The target was an IPT/TIG domain-containing protein from unclassified Okeania, and the chain shown may be only one domain of it: MMIKYQNKCILSVKKADNLMNVYLNADSGEANGTLFGYSTNGLGAAPPNATVDLVPALQGVGGSGKLSIIGANFSGGGSMEVEIVTDGTSHQVVNENLGVFTSKMWSVDIQKN
The binder was a nanobody, numbered sequentially along the chain, and its starting sequence was: QVQLVESGGGLVQAGGSLTLSCVASGRTSSVTSYGWFRQAPGKEREFVAAIIVISGSTNYADSVKGRFTISRDDAKNTVYLQMNSLKPEETAVYYCAALIVKLPPARLIEKVYWGQGTQVTVSS

Here is the predicted structure of the unmutated complex.
């Protein structure tokens, strides 16, 4: 998936049961640190309306990069839902349930116009 | 590495009860969750119950809610599955599993260890 932005690029994590990590790789492959980390003790689905402004991290890698989203399900439920909001547009990049004791990685290419 | 040994399987009449045990050994301090899964002949392995070590939080497959209880004795490194009101369709090999999740700064590593299984047979 490719997402383009001009001035606004916001990560919106709506569901992360039980764990979600998000990090950004430069086009050179070098990763920034974790941009978002969440783990529940099996008590709930998502953090309520967690948002992260991606622009500072994107500027640090030249404006474009690959966003890696990792989710894991430790017990049950396993709902994962993530959107990226750019300049008035919302992009659904993750919407699925993971099987118990499984994990998955989603990749999103982000490019500055 | 984690080793898991199940016990307590056997033959039981429909409507009966059975308690399964799973003794964990090795690097058990690294385990995030324990679970029970089952596999009937010719079918895919399916989730039954899980418990998160730190919180004690539990989850169950819909088909067993209210009849099965997962629990853990930390001192004995043992996970239990209490099965009540057993049905013939619950005949299967039951497996204990242990999930290890590491969170390095940039990525997730997942490992699942499995026991050898214990047979449960529910006769009508």
């Amino acid at each position: 998936m490719m997402i383009k932005y001009q001035n606004k690029c916001i990560l919106s994590v709506k569901k992360a049961d039980n764990l979600m990590n998000v990090y950004l790789n430069a086009d050179s492959g070098e990763a920034n640190g974790t941009l978002f980390g969440y783990s529940t003790n099996g008590l709930g689905a998502a953090p309520p309306n967690a948002t992260v402004d991606l622009v500072p991290a994107l500027q640090g890698v030249g404006g474009s990069g690959k966003l890696s989203i990792i989710g894991a399900n430790f017990s049950g439920g396993g709902s994962m839902e993530v959107e990226i909001v750019t300049d008035g547009t919302s992009h659904q990049v993750v919407n699925e349930n993971l099987g118990v004791f499984t994990s998955k990685m989603w990749s999103v290419d982000i490019q500055k116009n | 590495q984690v080793q898991l040994v199940e016990s307590g399987g056997g033959l039981v009449q429909a409507g009966g009860s059975l308690t399964l045990s799973c003794v964990a050994s090795g690097r058990t301090s690294s385990v995030t969750s324990y679970g029970w899964f089952r596999q009937a002949p010719g079918k895919e392995r399916e989730f039954v119950a899980a418990i998160i070590v730190i919180s004690g939080s539990t989850n169950y497959a819909d088909s067993v809610k209210g009849r099965f209880t997962i629990s853990r004795d930390d001192a004995k490194n043992t996970v239990y599955l209490q099965m009540n009101s057993l049905k013939p369709e619950e005949t299967a090999v039951y497996y204990c599993a242990a999930l290890i999740v590491k969170l390095p700064p940039a990525r997730l590593i997942e490992k699942v260890y499995w026991g050898q299984g214990t047979q449960v047979t529910v006769s009508s």

The site on the target combined strand residues (Asn18, Leu19, Asn21, Tyr23, Ile70, Ala72, Asn73 and Phe101 to Met105) with loop residues (Ala31, Asn32, Thr34, Gly42, Leu43, Phe74 to Gly77 and Val100). In the starting complex, binder Thr32 and Ser33 in CDR1 and Leu99 and Val101 in CDR3 met target Phe74. Binder Leu103 and Leu108 lay against target Leu19, and binder Glu110 hydrogen-bonded to target Thr102 and Ser103. Binder Ala50, Ile52 and Asn59 in CDR2 contacted target Ser75. The structures and the binding outcomes below were all computed by models, not measured, so experiments could disagree with them.

The first variant carried p.Gly35Gln, in CDR1. It was a much poorer predicted binder than the starting design, which remained the working design. Gly35 had made only marginal contact with target Phe101. With Gln35 the model gave no reliable binding arrangement, so no new contacts could be assigned. A plausible reason is size: glutamine put a long polar side chain where there had been none.

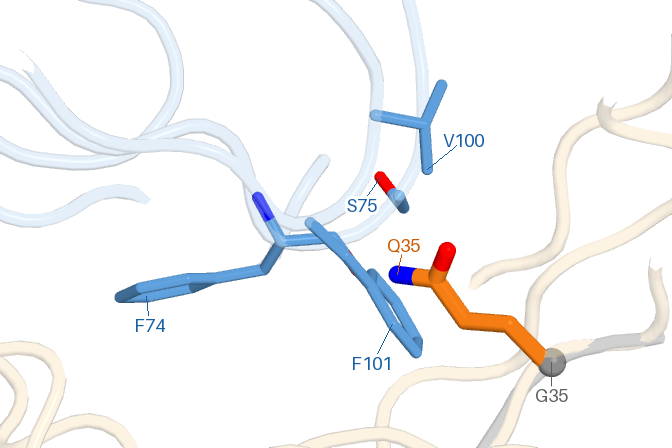
Close-up of p.Gly35Gln laid onto the earlier design's pose, with the old residue in gray, the new side chain in orange and target Phe74, Ser75, Val100 and Phe101 in blue. Here and below, any dashes link polar atoms that lie close in one sampled model; only those that persist from model to model count as bonds in the text.

The next variant combined p.Val101Leu and p.Ala106Val, both in CDR3. It came out level with the working design in the prediction and was not carried forward. Val101 had touched target Phe74, and Leu101 reached Ala72 as well. Ala106 had lain lightly against Tyr23 and Ala31, whereas Val106 held no steady contact. Elsewhere, binder Asn59 gained a side-chain hydrogen bond to the backbone of Ser75 but lost Gly76, Pro104 met Tyr23 and Ile70, and Ser55 lost its hydrogen bond to the backbone of Asn41. These gains and losses may have offset one another.

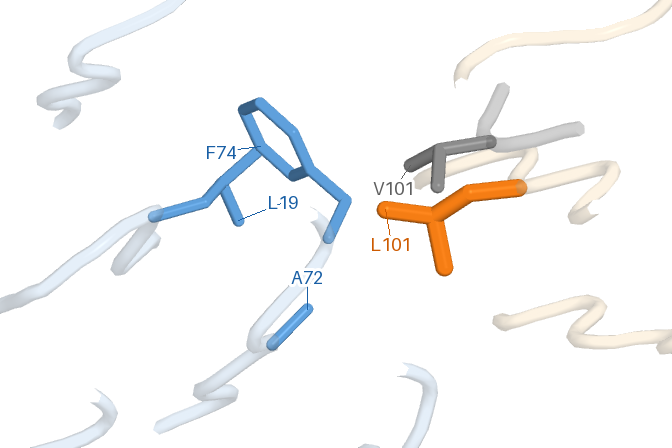
Close-up of p.Val101Leu with target Leu19, Ala72 and Phe74.

A single CDR3 replacement followed, p.Pro105Arg. It was predicted to be helpful, and the variant became the working design. Pro105 had only grazed target Thr34, and Arg105 made no steady contact of its own. The changes appeared elsewhere: the side chain of binder Ser57 hydrogen-bonded to the backbone of Asn41, Leu103 reached Ile70 and Ala106 reached Tyr23, while Asn59 lost Gly76. The contacts of residue 105 itself did not explain the gain.

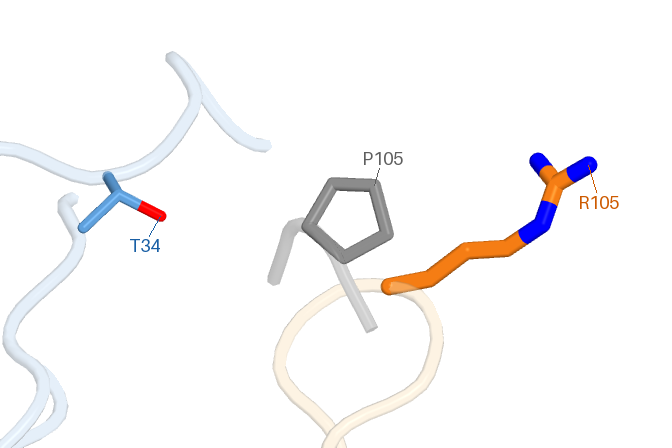
Close-up of p.Pro105Arg with target Thr34.

Two replacements were then made together, p.Gly35Ile in CDR1 and p.Ile52Thr in CDR2. The pair was predicted to destabilize the complex strongly, and the working design was kept. Gly35 had touched Phe101 only marginally, while Ile52 had contacted Phe74 and Ser75. The variant had no reliable predicted pose. Bulk at position 35 had already gone with a poor result on its own, so this pair left the effect of threonine at position 52 unresolved.

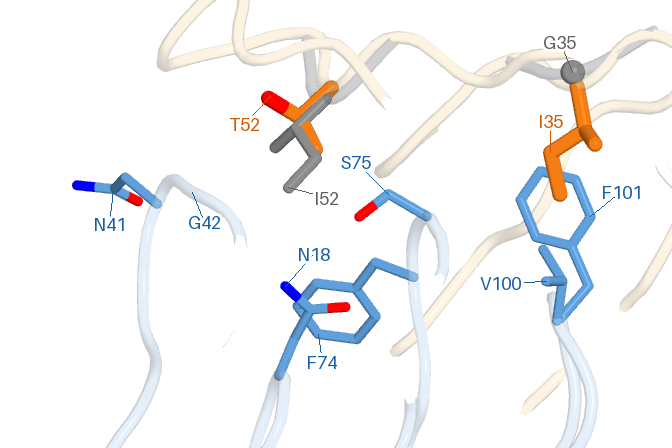
Close-up of p.Ile52Thr and p.Gly35Ile laid onto the earlier design's pose, with target Asn18, Asn41, Gly42, Phe74, Ser75, Val100 and Phe101.

In CDR3, p.Leu99Tyr was tested alone. This variant was a better predicted binder and became the working design. Leu99 had lain against target Phe74 and Phe101. Tyr99 kept both, added Thr102 and formed a side-chain hydrogen bond to the backbone of Thr102. Binder Ala50 also came into contact with Phe101, while Glu110 no longer lay against Thr102. Tyrosine offers both an aromatic ring and a polar hydroxyl, which probably suited a site where aromatic residues adjoin exposed backbone.

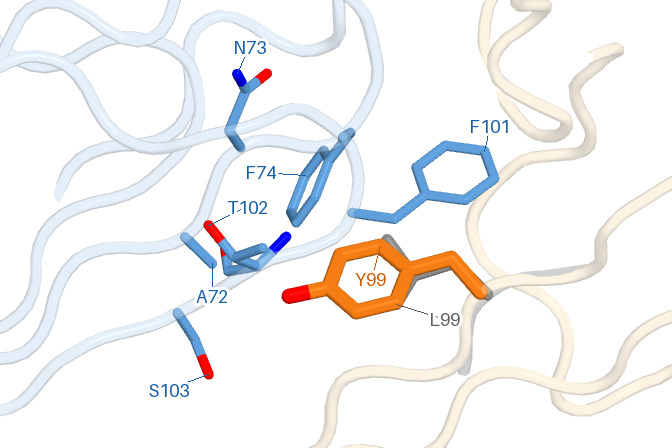
Close-up of p.Leu99Tyr with target Ala72, Asn73, Phe74, Phe101, Thr102 and Ser103.

The variant with p.Asn59Ser in CDR2 and p.Val101Arg in CDR3 came out far behind in the prediction, and the working design stood. Asn59 had touched target Ser75 and Gly76, and Val101 had touched Ala72 and Phe74. Neither new residue could be placed with confidence. Arginine brought a large charged side chain to a largely nonpolar contact, a likely liability, but the pair did not separate its effect from that of the shorter Ser59.

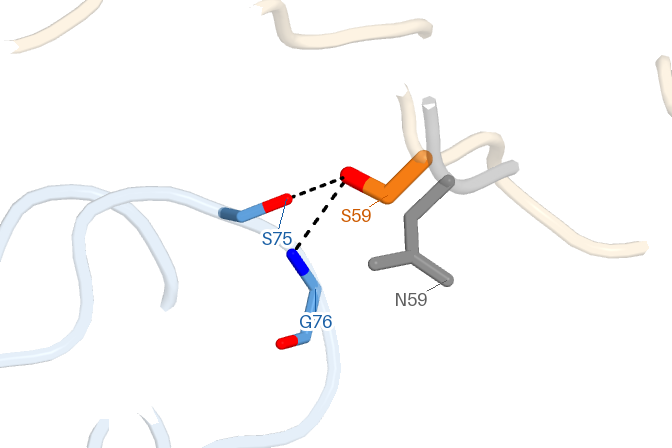
Close-up of p.Asn59Ser with target Ser75 and Gly76.

With p.Ala50His in CDR2 and p.Glu110Asp in CDR3, the complex was predicted to be much less stable, and the working design was retained. Ala50 had fitted against Ser75 and Phe101, and the side chain of Glu110 had hydrogen-bonded to that of Ser103. The model found no dependable pose for the variant. Histidine is much larger than alanine and may have been crowded there; aspartate kept the charge of glutamate on a shorter side chain. Either replacement could have contributed.

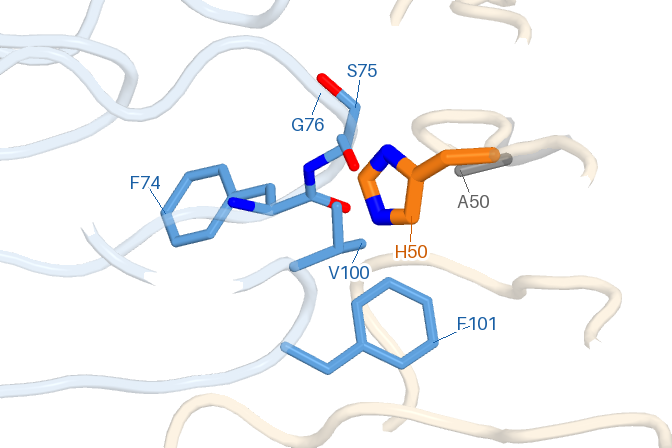
Close-up of p.Ala50His laid onto the earlier design's pose, with target Phe74, Ser75, Gly76, Val100 and Phe101.

The following variant paired p.Thr32Asn in CDR1 with p.Leu103Ile in CDR3. It came out ahead in the prediction, and both replacements were carried forward. Asn32 kept the contact that Thr32 had made with target Phe74. Leu103 had touched Leu19, Asn21 and Ile70; Ile103 kept the last two and exchanged Leu19 for Tyr23. Binder Leu108 also gained Lys104. Isoleucine preserved the hydrophobic character of position 103, which is consistent with the result, but the gain could not be assigned to either replacement.

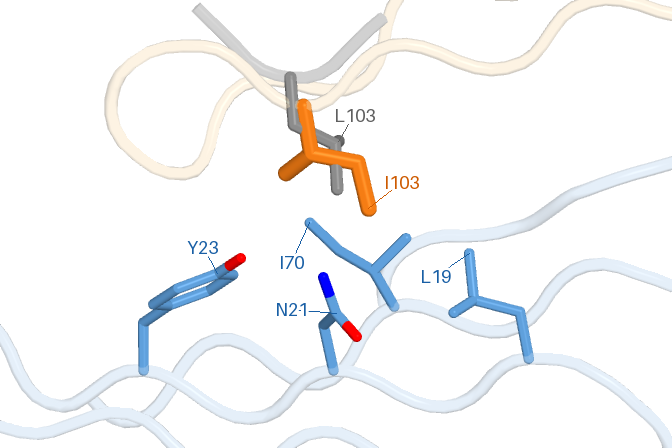
Close-up of p.Leu103Ile with target Leu19, Asn21, Tyr23 and Ile70.

Neighboring CDR1 residues were changed in the variant with p.Ser33Arg and p.Tyr34Met. It was a much poorer predicted binder, so the working design was unchanged. The side chain of Ser33 had hydrogen-bonded to the backbone of target Phe74, and the residue had also contacted Phe74 and Phe101. Tyr34 had made only slight contact with Phe101. No trustworthy pose was obtained. A long, charged arginine in place of a small serine may have been hard to accommodate, though Met34 was not tested apart from it.

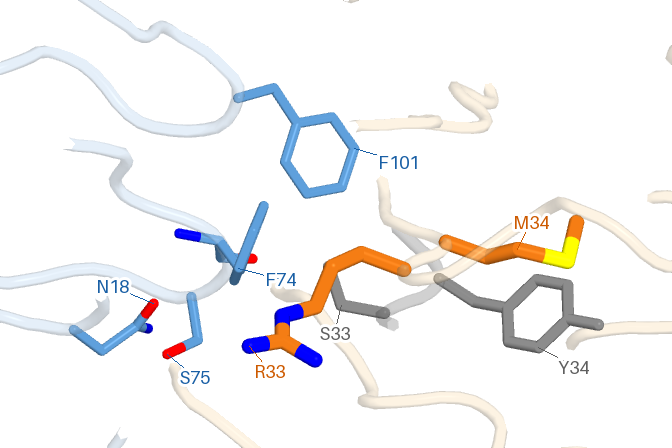
Close-up of p.Ser33Arg and p.Tyr34Met with target Asn18, Phe74, Ser75 and Phe101.

Next came p.Tyr34His in CDR1 with p.Val101Asp in CDR3. Together they were predicted to be severely harmful, and neither was kept. Tyr34 had lain at the margin of Phe101, while Val101 had contacted target Ala72 and Phe74. The predicted arrangement of the variant was unreliable. Aspartate placed a negative charge where a hydrophobic side chain had met nonpolar residues, a probable mismatch, but His34 might also have played a part.

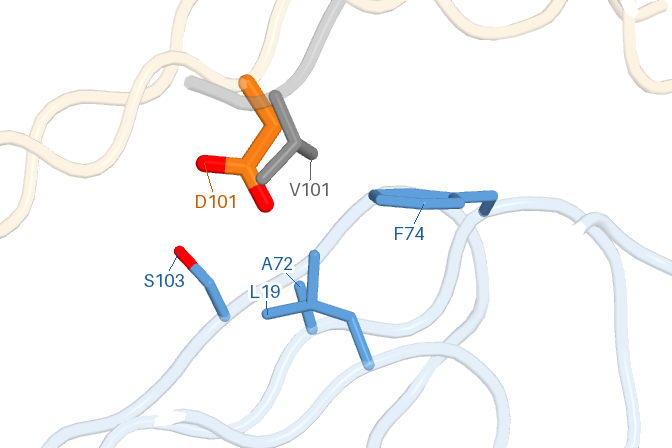
Close-up of p.Val101Asp with target Leu19, Ala72, Phe74 and Ser103.

Another variant joined p.Gly35Leu in CDR1 to p.Tyr99Lys in CDR3. The prediction placed it far behind the working design, which was kept. Gly35 had made marginal contact with Phe101. Tyr99 had contacted Phe74, Phe101 and Thr102, with a side-chain hydrogen bond to the backbone of Thr102. No pose could be relied on for the variant. Lysine lacks an aromatic ring, and Leu35 added bulk in place of glycine; both are plausible faults, and the pair did not rank them.

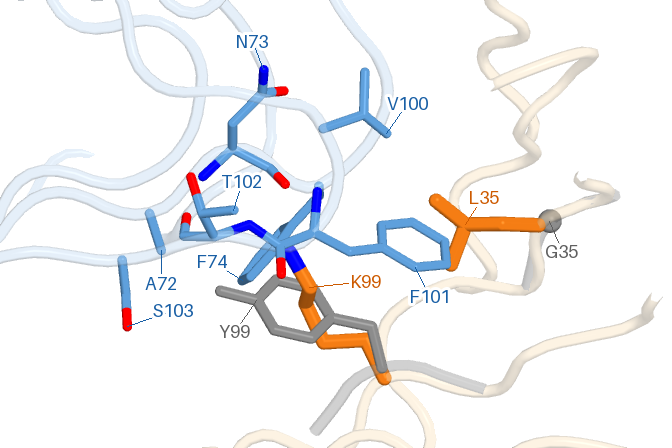
Close-up of p.Tyr99Lys and p.Gly35Leu laid onto the earlier design's pose, with target Ala72, Asn73, Phe74, Val100, Phe101, Thr102 and Ser103.

The variant carrying p.Tyr34Phe in CDR1 and p.Glu110Pro in CDR3 was predicted to bind better, and it became the working design. Phe34 kept the slight contact with Phe101. The side chain of Glu110 had hydrogen-bonded to both the backbone and the side chain of target Ser103, whereas Pro110 only skimmed that residue. Binder Asn59 also lost Gly76. The listed contacts therefore did not explain the improvement, and the pair left its source open.

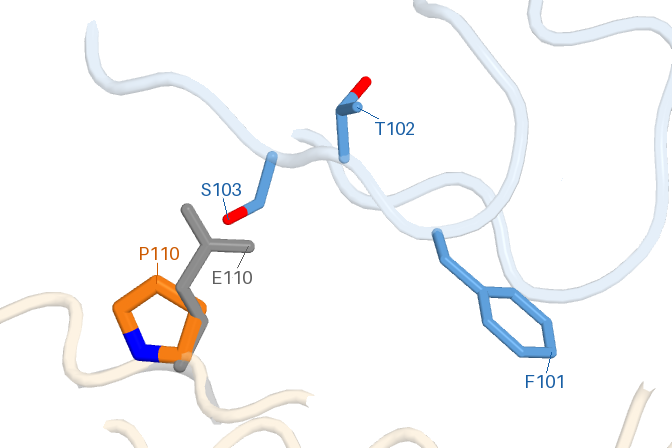
Close-up of p.Glu110Pro with target Phe101, Thr102 and Ser103.

Position 99 was then changed alone, by p.Tyr99Leu. The replacement was predicted to destabilize the complex greatly, and Tyr99 was retained. By this stage Tyr99 contacted Phe74, Phe101 and Thr102, and its side chain hydrogen-bonded to the backbone of both Thr102 and Ser103. The leucine variant had no reliable pose. Leucine is hydrophobic but has neither an aromatic ring nor a polar group, which may account for the loss.

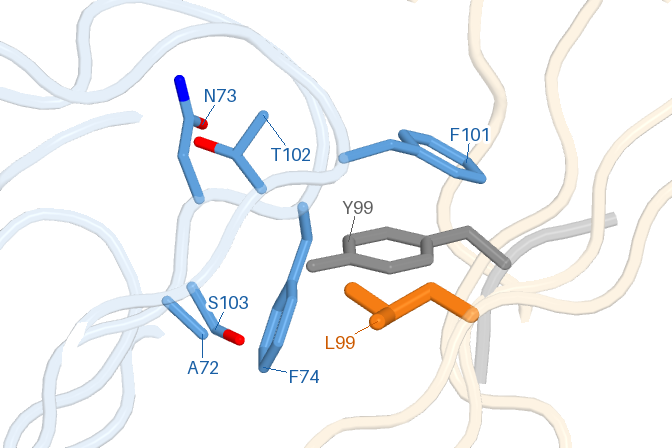
Close-up of p.Tyr99Leu with target Ala72, Asn73, Phe74, Phe101, Thr102 and Ser103.

In the next variant, p.Ser33Gly in CDR1 accompanied p.Ile103Asn in CDR3. It was a far poorer predicted binder and was set aside. Ser33 had contacted Phe74 and Phe101 and hydrogen-bonded through its side chain to the backbone of Phe74; glycine has no side chain with which to do so. Ile103 had touched Asn21, Tyr23 and Ile70, and asparagine is polar rather than hydrophobic. Either loss could have mattered, and no dependable pose was available to judge between them.

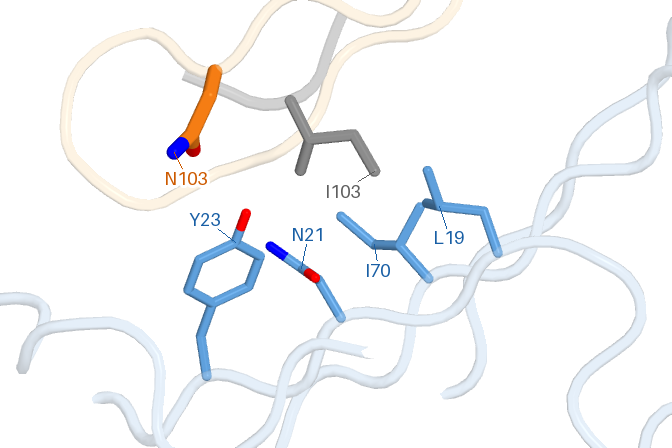
Close-up of p.Ile103Asn with target Leu19, Asn21, Tyr23 and Ile70.

Two CDR3 replacements, p.Tyr99Phe and p.Arg107Asp, were combined. The variant fell far behind in the prediction, and the working design stayed in place. Phe99 still contacted Phe74, Phe101 and Thr102 and added Asn73, but the hydrogen bonds to the backbone of Thr102 and Ser103 were gone. Arg107 had brushed Met105; Asp107 held no steady contact. Binder Pro110 gained Ser103, while Ala50 lost Phe101, Ile54 lost Leu43 and Asn59 lost Ser75. Loss of the tyrosine hydroxyl may have contributed, but so may the reversed charge at position 107.

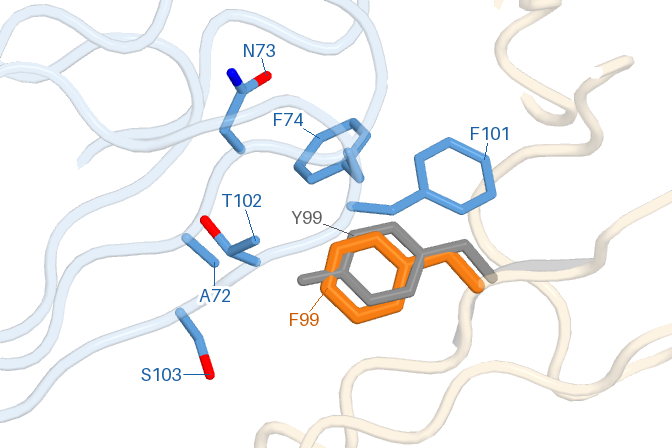
Close-up of p.Tyr99Phe with target Ala72, Asn73, Phe74, Phe101, Thr102 and Ser103.

The variant with p.Asn32Thr in CDR1 and p.Tyr99Leu in CDR3 was also predicted to be much the weaker binder, and the working design was kept. Thr32 held the same contact with Phe74 as Asn32. Leu99 kept Phe74 and Phe101 but lost Thr102 and both backbone hydrogen bonds. Binder Ile52 gained Asn41 and Pro110 gained Ser103, while Ala50 lost Phe101, Val101 lost Ala72 and Ile103 lost Tyr23. Since p.Tyr99Leu had done as badly alone, the result did not show that Thr32 was harmful.

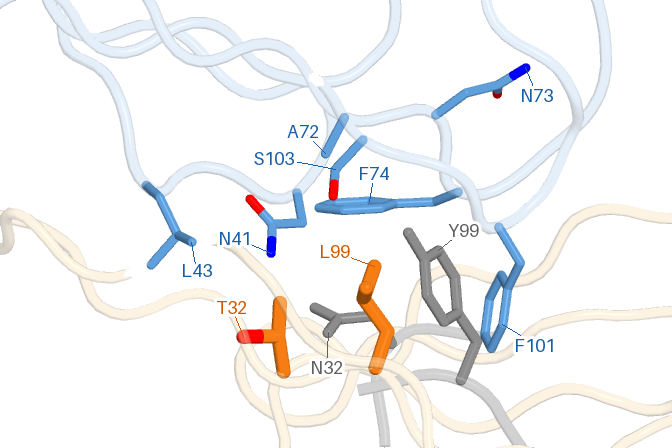
Close-up of p.Tyr99Leu and p.Asn32Thr with target Asn41, Leu43, Ala72, Asn73, Phe74, Phe101 and Ser103.

One further variant combined p.Phe34Val in CDR1 with p.Tyr99Asn in CDR3. It came out far behind in the prediction and was not adopted. Phe34 had made slight contact with Phe101, while Tyr99 had made its full set of contacts with Phe74, Phe101, Thr102 and Ser103. The variant lacked a reliable pose. Asparagine is polar but not aromatic, which probably counted against it, although the effect of Val34 was not isolated.

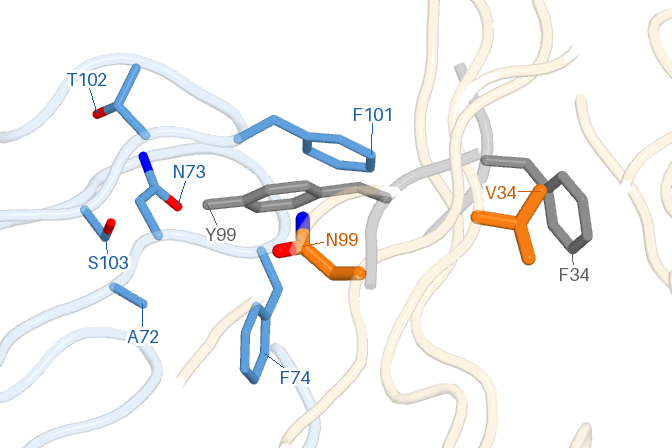
Close-up of p.Tyr99Asn and p.Phe34Val with target Ala72, Asn73, Phe74, Phe101, Thr102 and Ser103.

The best design overall was therefore the variant that had introduced Phe34 and Pro110. It also carried Asn32, Tyr99, Ile103 and Arg105, was a far better predicted binder than the starting design, and had a confidently predicted interface. Its sequence was: QVQLVESGGGLVQAGGSLTLSCVASGRTSSVNSFGWFRQAPGKEREFVAAIIVISGSTNYADSVKGRFTISRDDAKNTVYLQMNSLKPEETAVYYCAAYIVKIPRARLIPKVYWGQGTQVTVSS

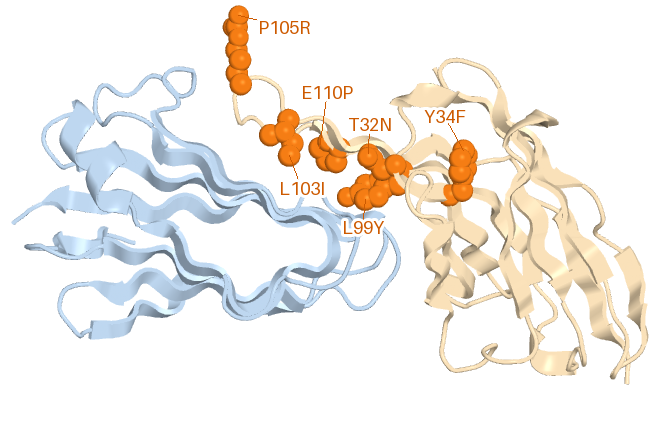
The whole final complex, with the target in pale blue, the binder in pale orange and the side chains that differ from the start as orange spheres.

The predictions favored a binder built around tyrosine at position 99, set against target Phe74 and Phe101 and hydrogen-bonded to the backbone of Thr102 and Ser103. Leucine failed there when tested alone in the later design, and phenylalanine, lysine and asparagine failed in combinations, so an aromatic ring with a polar group appeared to suit the position best.

Around it, the predictions favored hydrophobic side chains at position 101, facing Ala72 and Phe74, and at position 103, facing Asn21, Tyr23 and Ile70. Valine and leucine at 101 were about equal, although the leucine came with a second change. Charge at 101 and asparagine at 103 appeared only in failing pairs and are best avoided. Small residues were favored at three places: Gly35, where every larger side chain tried fared badly, one of them alone; Ser33, which reached the backbone of Phe74; and Ala50, beside Ser75 and Phe101. The evidence for the last two came only from paired replacements.

Arg105 was favored on its own, although its immediate contacts did not show why. Phe34 and Pro110 were favored as a pair, so hydrogen bonds from position 110 to Ser103 did not appear essential. Asn32 arrived with Ile103, and its separate value remained open, as did the effects of changing Ile52, Asn59 and Arg107.